Q: The target is the bacterial glycine cleavage system H protein: MTILNDRLYAKSHEWIKFEDDGTAAIGISDFAQHAMGGIVFVELPEIGDLLEIGKGFAEVESVKSVADIYAPVGGMVREINEELLDSPELINKDPYGMWLVKLEAITEKGELLEAAVYEQVIETEEH

The starting nanobody, numbered sequentially along its chain, is: QVQLQESGGGLVQPGGSLRLSCAASGRTLDSDTMSWFRQAPGKEREFVATALRRGGRTFYADSVQGRFTVSRDNAKNTVYLQMNSLKPEDTAVYYCAIFEAGGIGGGLDYWGQGTQVTVSS

Predicted structure:
């Protein structure tokens, strides 16, 4: 399981990477894509949608699992990764490169974990 | 207690058609993803088709694309698999499953007991 130090994580396995221009990208961690298995479908929000902390804004599905993806921050969807509409399995291949959405106008932030703390979260999770 | 009951399996000649049904009790299906899987003797269970919970979208394994159609009737709490142009390779026990959405790793799944489909010349 790979965990990158250049971004923050939610306990629900989303990552968020803040950019210098005040925007942020959101995706799911390497642990999350392993837990999902082979991803066959991603449902993304629309550009302009407002995300609210703790509410599902996207959905990831494999043949054996359905997961809501929860917003780690409040903000407005500026961009969606349209590549995932055709090739959702790219999340399995590059979970940290294959962002789901990019946000602007970021408002409140939820509980965001540094990589070391997130590592403890995934070590304690069992099925 | 959620229960799934498959029906509609049987013996059919190559090129024939069958329609499988999966009736649910103990839960309404209108917010669940419904999938069909199959397992041939000596093989692992494999994905066939899904009716996603959002937007009525469907997704199919490459091996059945264009031949099988999944649909749901939420008023009857039932999902269907229409299987056309059947091939001997489609011979398997067919299972329906429902998947509650949850956080990653947190959703619940429910499975039926399966119905046998045999395609034999």
């Amino acid at each position: 399981m790979t965990i990158l130090n250049d971004r923050l994580y939610a306990k629900s396995h989303e990552w968020i990477k803040f950019e210098d221009d005040g925007t942020a990208a959101i995706g799911i961690s390497d642990f999350a894509q392993h837990a999902m298995g082979g991803i066959v479908f991603v449902e993304l929000p629309e550009i302009g949608d407002l995300l609210e902390i703790g509410k599902g804004f996207a959905e990831v599905e494999s043949v054996k699992s359905v997961a809501d993806i929860y917003a780690p921050v409040g903000g407005m969807v500026r961009e969606i990764n349209e590549e995932l509409l055709d090739s959702p399995e790219l999340i399995n291949k590059d979970p940290y490169g294959m962002w789901l959405v990019k946000l602007e106008a970021i408002t409140e932030k939820g509980e965001l974990l540094e990589a070391a703390v997130y590592e403890q979260v995934i070590e304690t999770e069992e099925h | 207690q959620v229960q799934l009951q498959e029906s509609g399996g049987g013996l059919v000649q190559p090129g024939g058609s069958l329609r499988l049904s999966c009736a649910a009790s103990g839960r309404t299906l209108d917010s669940d993803t419904m999938s069909w899987f199959r397992q041939a003797p000596g093989k692992e269970r494999e994905f066939v088709a899904t009716a996603l919970r959002r937007g009525g979208r469907t997704f199919y394994a490459d091996s059945v694309q264009g031949r099988f159609t999944v649909s749901r009737d939420n008023a009857k709490n039932t999902v269907y698999l229409q299987m056309n142009s059947l091939k001997p390779e489609d011979t398997a026990v067919y299972y329906c499953a429902i998947f509650e959405a949850g956080g990653i790793g947190g959703g619940l799944d429910y499975w039926g007991q399966g119905t046998q489909v045999t395609v034999s010349s």

A: All structures and effects on binding here are computed predictions, not measurements.

Q: Is the variant with D30S, R53W, F99L and D109Q a predicted upgrade on the starting design?

A: No, a downgrade, and it cannot be placed reliably on the target. In the starting binder, R53 in CDR2 forms salt bridges with target E59 and D68, and F99 in CDR3 rests against target K64. Binder D30 and D109 have no lasting contacts. Tryptophan cannot replace arginine's charge, which may matter, but the substitutions are not tested separately.

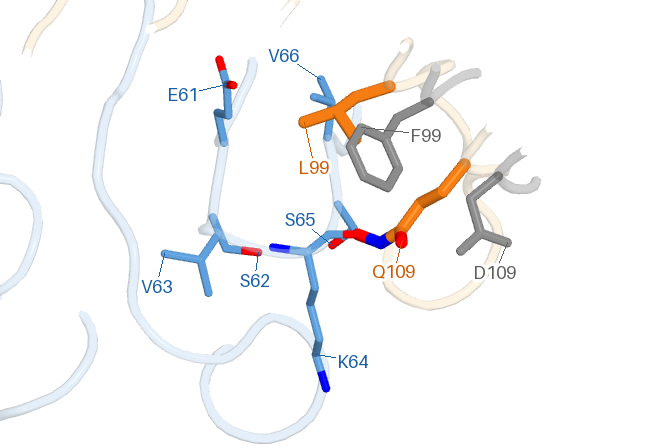
F99L and D109Q near target E61 to V66, with old side chains gray, new ones orange and target residues blue. Dashes in these pictures mark polar contacts in a single prediction; only those that persist from model to model count as bonds in the text.

Q: Are L52Y, R53G, F59D and F99M likely to harm binding?

A: Yes, likely very harmful, with no dependable pose. Binder L52 originally lies against target F41 and E61, and binder F59 against target V40. The variant removes R53's charge and puts an acid where a ring met a nonpolar surface, both plausible costs.

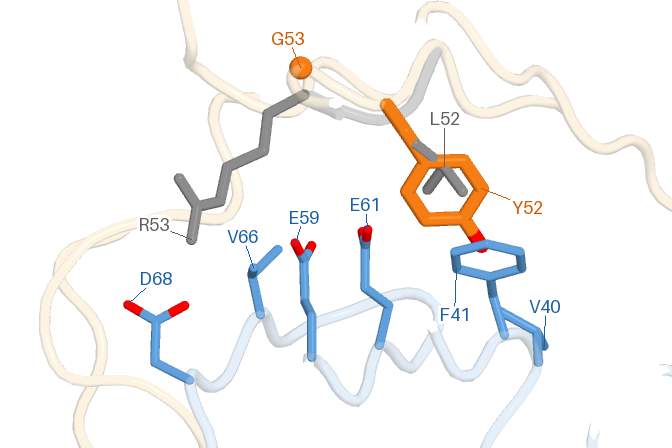
L52Y and R53G laid onto the earlier pose, near target F41, E59, E61 and D68.

Q: With L52R, R53K, R54K and I104V, is predicted binding increased, decreased or unchanged?

A: Greatly decreased, and the pose is uncertain. Binder R54 originally pairs with target E43, E59 and D68, while I104 in CDR3 fills a largely hydrophobic pocket of target H13, I28, A32, M36, A67 and I69. Lysine keeps the charge but lacks arginine's broad hydrogen-bonding head, and valine may underfill the pocket.

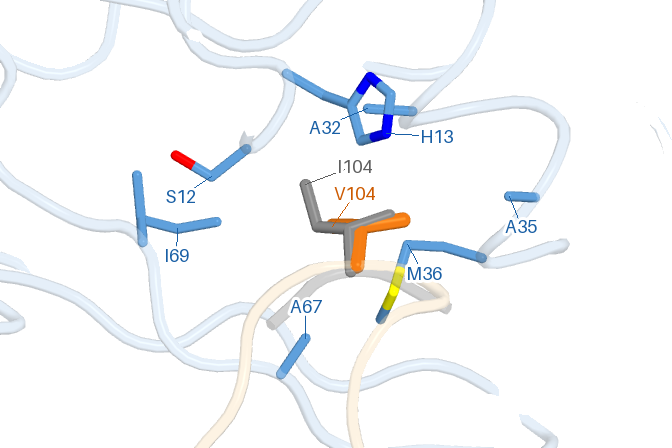
I104V among target H13, A32, M36, A67 and I69.

Q: Do L52I, R53K, R54L and F99I make a predicted upgrade?

A: No, a large downgrade, again without a settled pose. The binder loses R54's charge beside the target's acids and F99's ring beside target K64. Either could contribute, as could the milder substitutions.

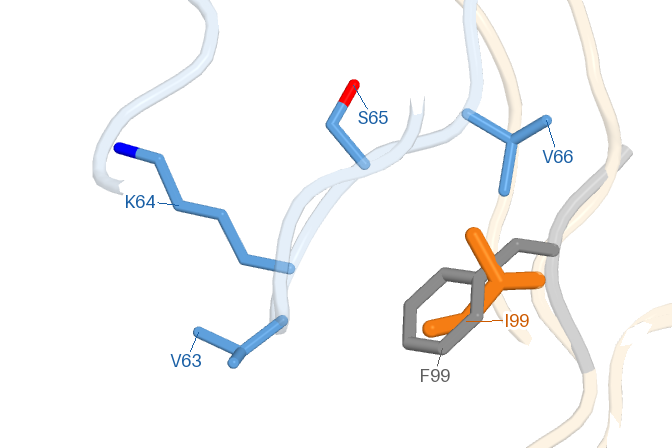
F99I beside target V63 to V66.

Q: Are R53Q and G103L likely to hurt binding?

A: Yes, likely harmful, and no trustworthy pose emerges. Glutamine cannot form binder R53's salt bridges. Binder G103 only grazes target A67, D68 and Y70, but leucine might crowd that spot or restrict the loop. The starting design remains the running best.

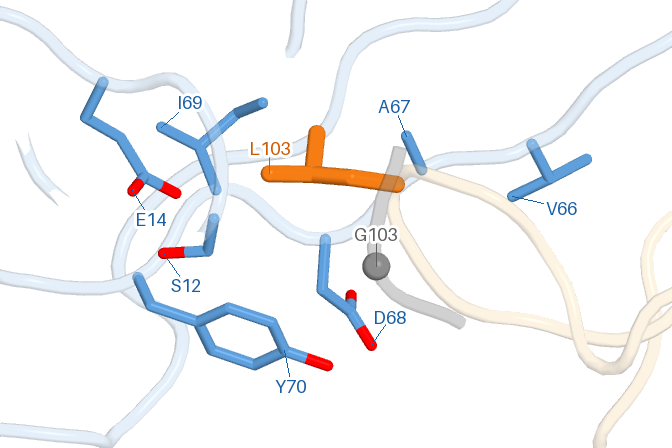
G103L laid onto the earlier pose, near target A67, D68 and Y70.

Q: How would you classify predicted binding with F59G and D109A?

A: Increased, so this becomes the running best. Binder position 59 gives up its packing on target V40 and just brushes F41, while A109 lightly touches target K64. Binder F47 shifts from target V63 to V40, binder T33 moves its hydrogen bond from target E61 to E59, and binder S35 bonds to E61. Removing the ring may let the binder settle differently, though shedding an acid could also help against this acidic target.

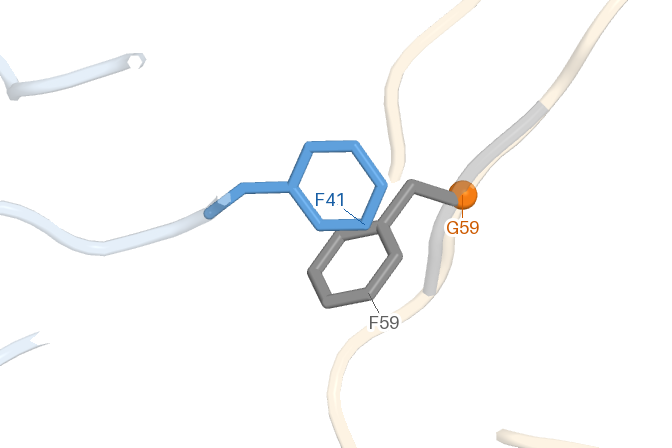
F59G near target F41, with the old binder laid onto the new pose.

Q: Is adding R57H and G102N expected to be an upgrade?

A: No, a downgrade. Binder R57 has a salt bridge with target E43 and a hydrogen bond to the backbone of target L44. Histidine still touches and hydrogen-bonds E43 but loses those other links, which may explain the drop. Binder N102 keeps glycine's backbone bond to target D68.

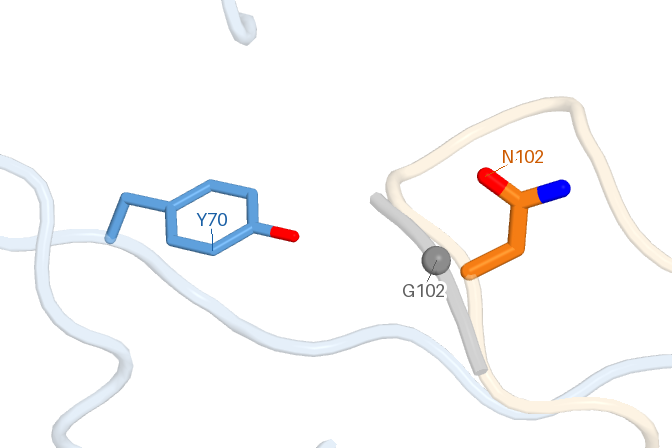
G102N near target Y70.

Q: Are G59A and G102N likely to be harmful to binding?

A: Yes, likely very harmful, leaving the pose unresolved. Binder G59 scarcely touches target F41, and G102 bonds to target D68 through its backbone. The previous variant held a pose with N102, so suspicion falls on A59 or the combination. Yet the starting design accommodates phenylalanine at 59, and the contacts offer no clear explanation.

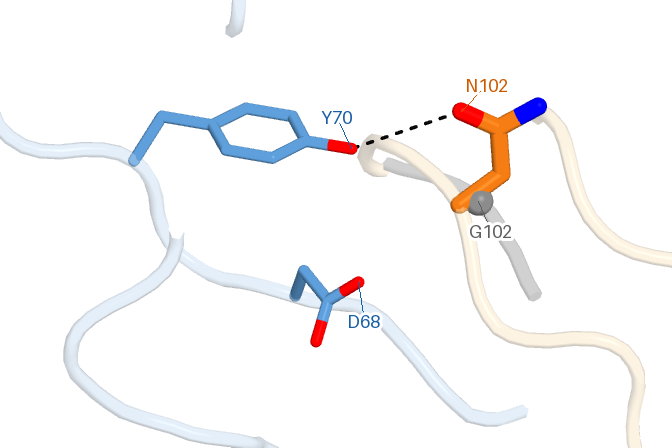
G102N near target D68 and Y70.

Q: Do L52T and G55R leave predicted binding increased, decreased or unchanged?

A: Greatly increased, and both carry forward. In CDR2, T52 keeps leucine's packing on target F41 and E43, reaches E59 and adds a hydrogen bond to E43. Where glycine had no stable contact, R55 lies against target E43 and P45, forms salt bridges with E43 and D49, and bonds to the backbone of target F57. Binder R54 also gains a hold on target G56 and F57. These polar links to an acidic surface apparently outweigh the salt bridges lost from binder R53 to target E59 and from binder R57 to target E43.

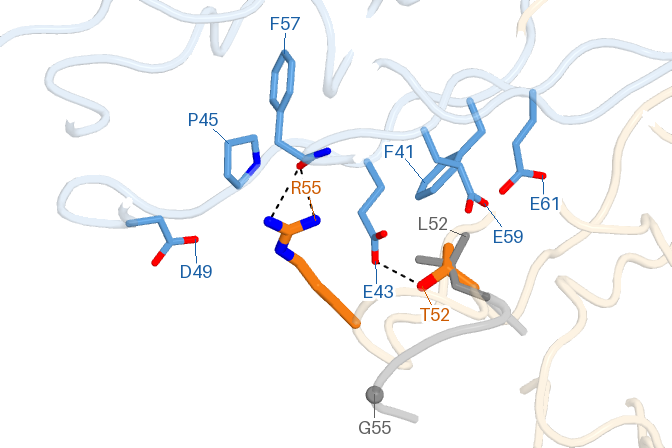
L52T and G55R near target F41, E43, P45, D49 and F57.

Q: Do R53H, E100M, G102Y and I104T amount to a predicted upgrade?

A: No, a large downgrade. Of the target pocket that isoleucine filled, the smaller, polar T104 touches only H13. Binder H53 reduces the salt bridge with target D68 to a hydrogen bond, and binder G103 loses its backbone bond to target Y70. M100 and Y102 behave much like their predecessors, so the emptied pocket is a leading suspect.

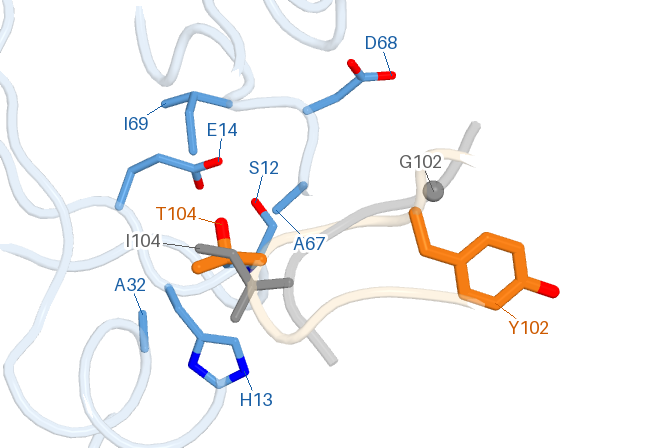
I104T and G102Y near target H13, A32, A67, D68 and I69.

Q: Are T52K, R54A, G56E and G59K likely to damage binding?

A: Yes, likely very harmful, with no reliable placement. Alanine cannot keep binder R54's salt bridge to target D68, and lysine may be too long for T52's place against target F41 and E43. Binder G56E also brings an acid near target E43. No single cause stands out.

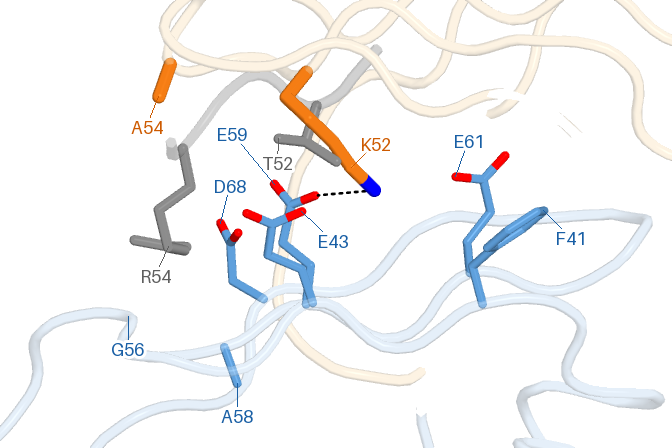
T52K and R54A near target F41, E43, G56, E59 and D68.

Q: Classify the predicted effect on binding of L29F, F99Y, G103S and G106S.

A: Increased, giving a new running best. Binder Y99 keeps phenylalanine's packing on target S65 and V66, adds V63, and hydrogen-bonds to the backbone of target S62 and V63. Binder A101 and G102 gain contacts with target V66, though S103 loses glycine's bond to target Y70. Binder positions 29 and 106 make no persistent contact before or after. Tyrosine's hydroxyl is a plausible contributor, but it is not isolated.

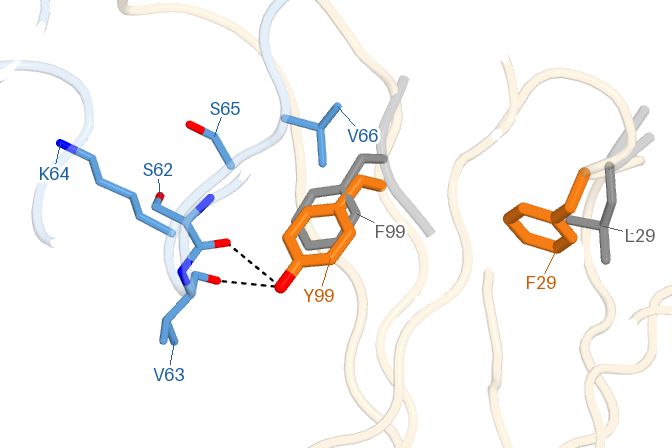
F99Y and L29F, with target S62 to V66.

Q: Is the variant with T33L, R53H, R54K and S106L a predicted upgrade?

A: No, a downgrade. In CDR1, L33 trades threonine's hydrogen bond to target E59 for packing on target F41, E59 and E61. Binder H53 and K54 disengage, losing the arginines' salt bridges to target D68, and L106 finds no partner. Binder S31 and D32 gain bonds to target E59, but D32 sits near the like-charged target E43. The result suggests that positive charge alone does not replace arginine.

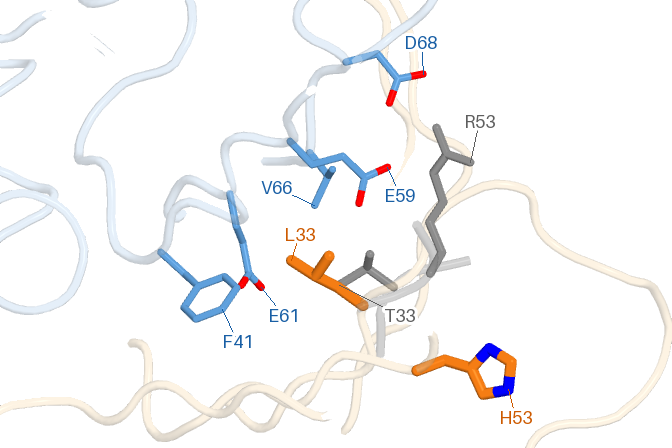
T33L and R53H near target F41, E59, E61, V66 and D68.

Q: Are T50Y and I104L likely to be harmful to binding?

A: Yes, likely very harmful, and the pose becomes uncertain. Binder T50 nestles against target F41 and hydrogen-bonds to target E61, where tyrosine may be too bulky. Leucine is as hydrophobic as I104 but branches differently and may fit the pocket poorly. Either could be responsible.

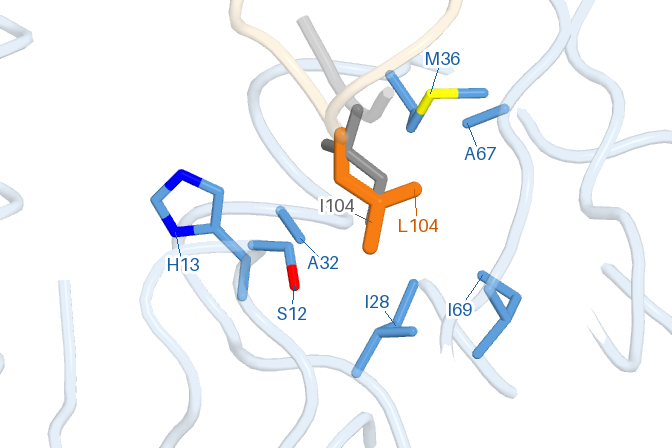
I104L among target H13, I28, A32, M36, A67 and I69.

Q: With R55G and Y99F, is predicted binding increased, decreased or unchanged?

A: Decreased. Binder G55 loses arginine's links to target E43, P45, D49 and F57. Binder F99 still packs on the target loop, around K64 and S65, but cannot make tyrosine's backbone hydrogen bonds. Both restore starting residues, which supports the value of R55 and Y99 as a pair without separating them.

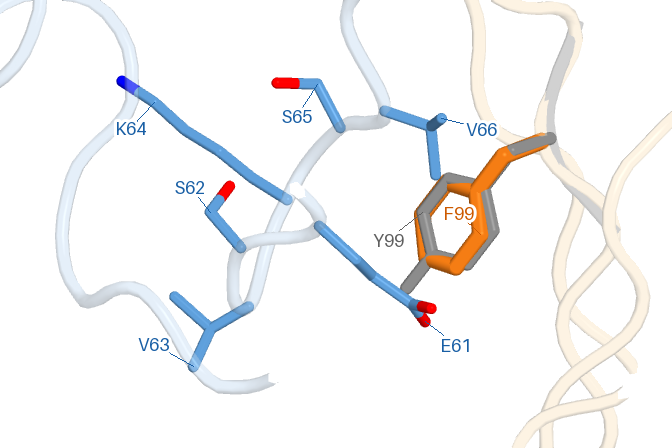
Y99F beside target E61 to V66.

Q: Which design comes out best overall?

A: The one carrying L29F, L52T, G55R, F59G, F99Y, G103S, G106S and D109A. It has a confidently modelled interface and is predicted to bind far better than the start. Its sequence is: QVQLQESGGGLVQPGGSLRLSCAASGRTFDSDTMSWFRQAPGKEREFVATATRRRGRTGYADSVQGRFTVSRDNAKNTVYLQMNSLKPEDTAVYYCAIYEAGSIGSGLAYWGQGTQVTVSS

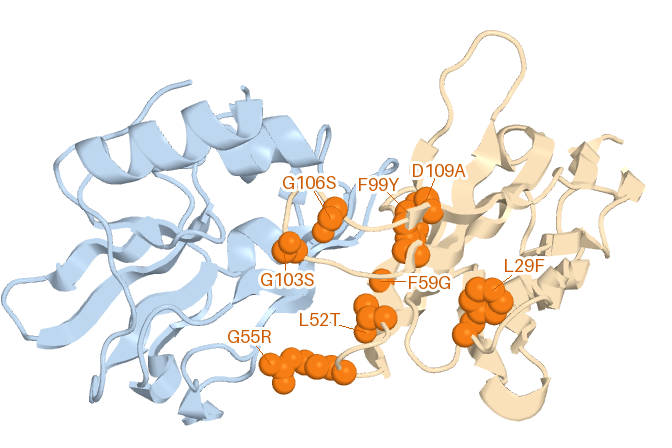
The final complex, with the target pale blue, the binder pale orange and side chains that differ from the start as orange spheres.

Q: What does this target want from a binder?

A: The predictions favor arginines in CDR2 facing the target's acids: binder R53 and R54 at D68, R55 at D49, and R57 at E46. Small polar side chains suit the strands, with binder T33, T50 and T52 hydrogen-bonding to target E59, E61 and E43. Framework F47 covers target V40 and F41, while F37 and W111 meet target V63. In CDR3, the predictions favor isoleucine at 104 for the hydrophobic pocket, tyrosine at 99 for the target's S62 to V66 stretch, and glycine at 102 pairing its backbone with target V66 and D68.

They disfavor replacing those arginines, even with lysine or histidine, changing I104, adding bulk at binder position 50, or altering G59 once it is in place. Every variant combines substitutions, so these preferences for individual positions remain inferences.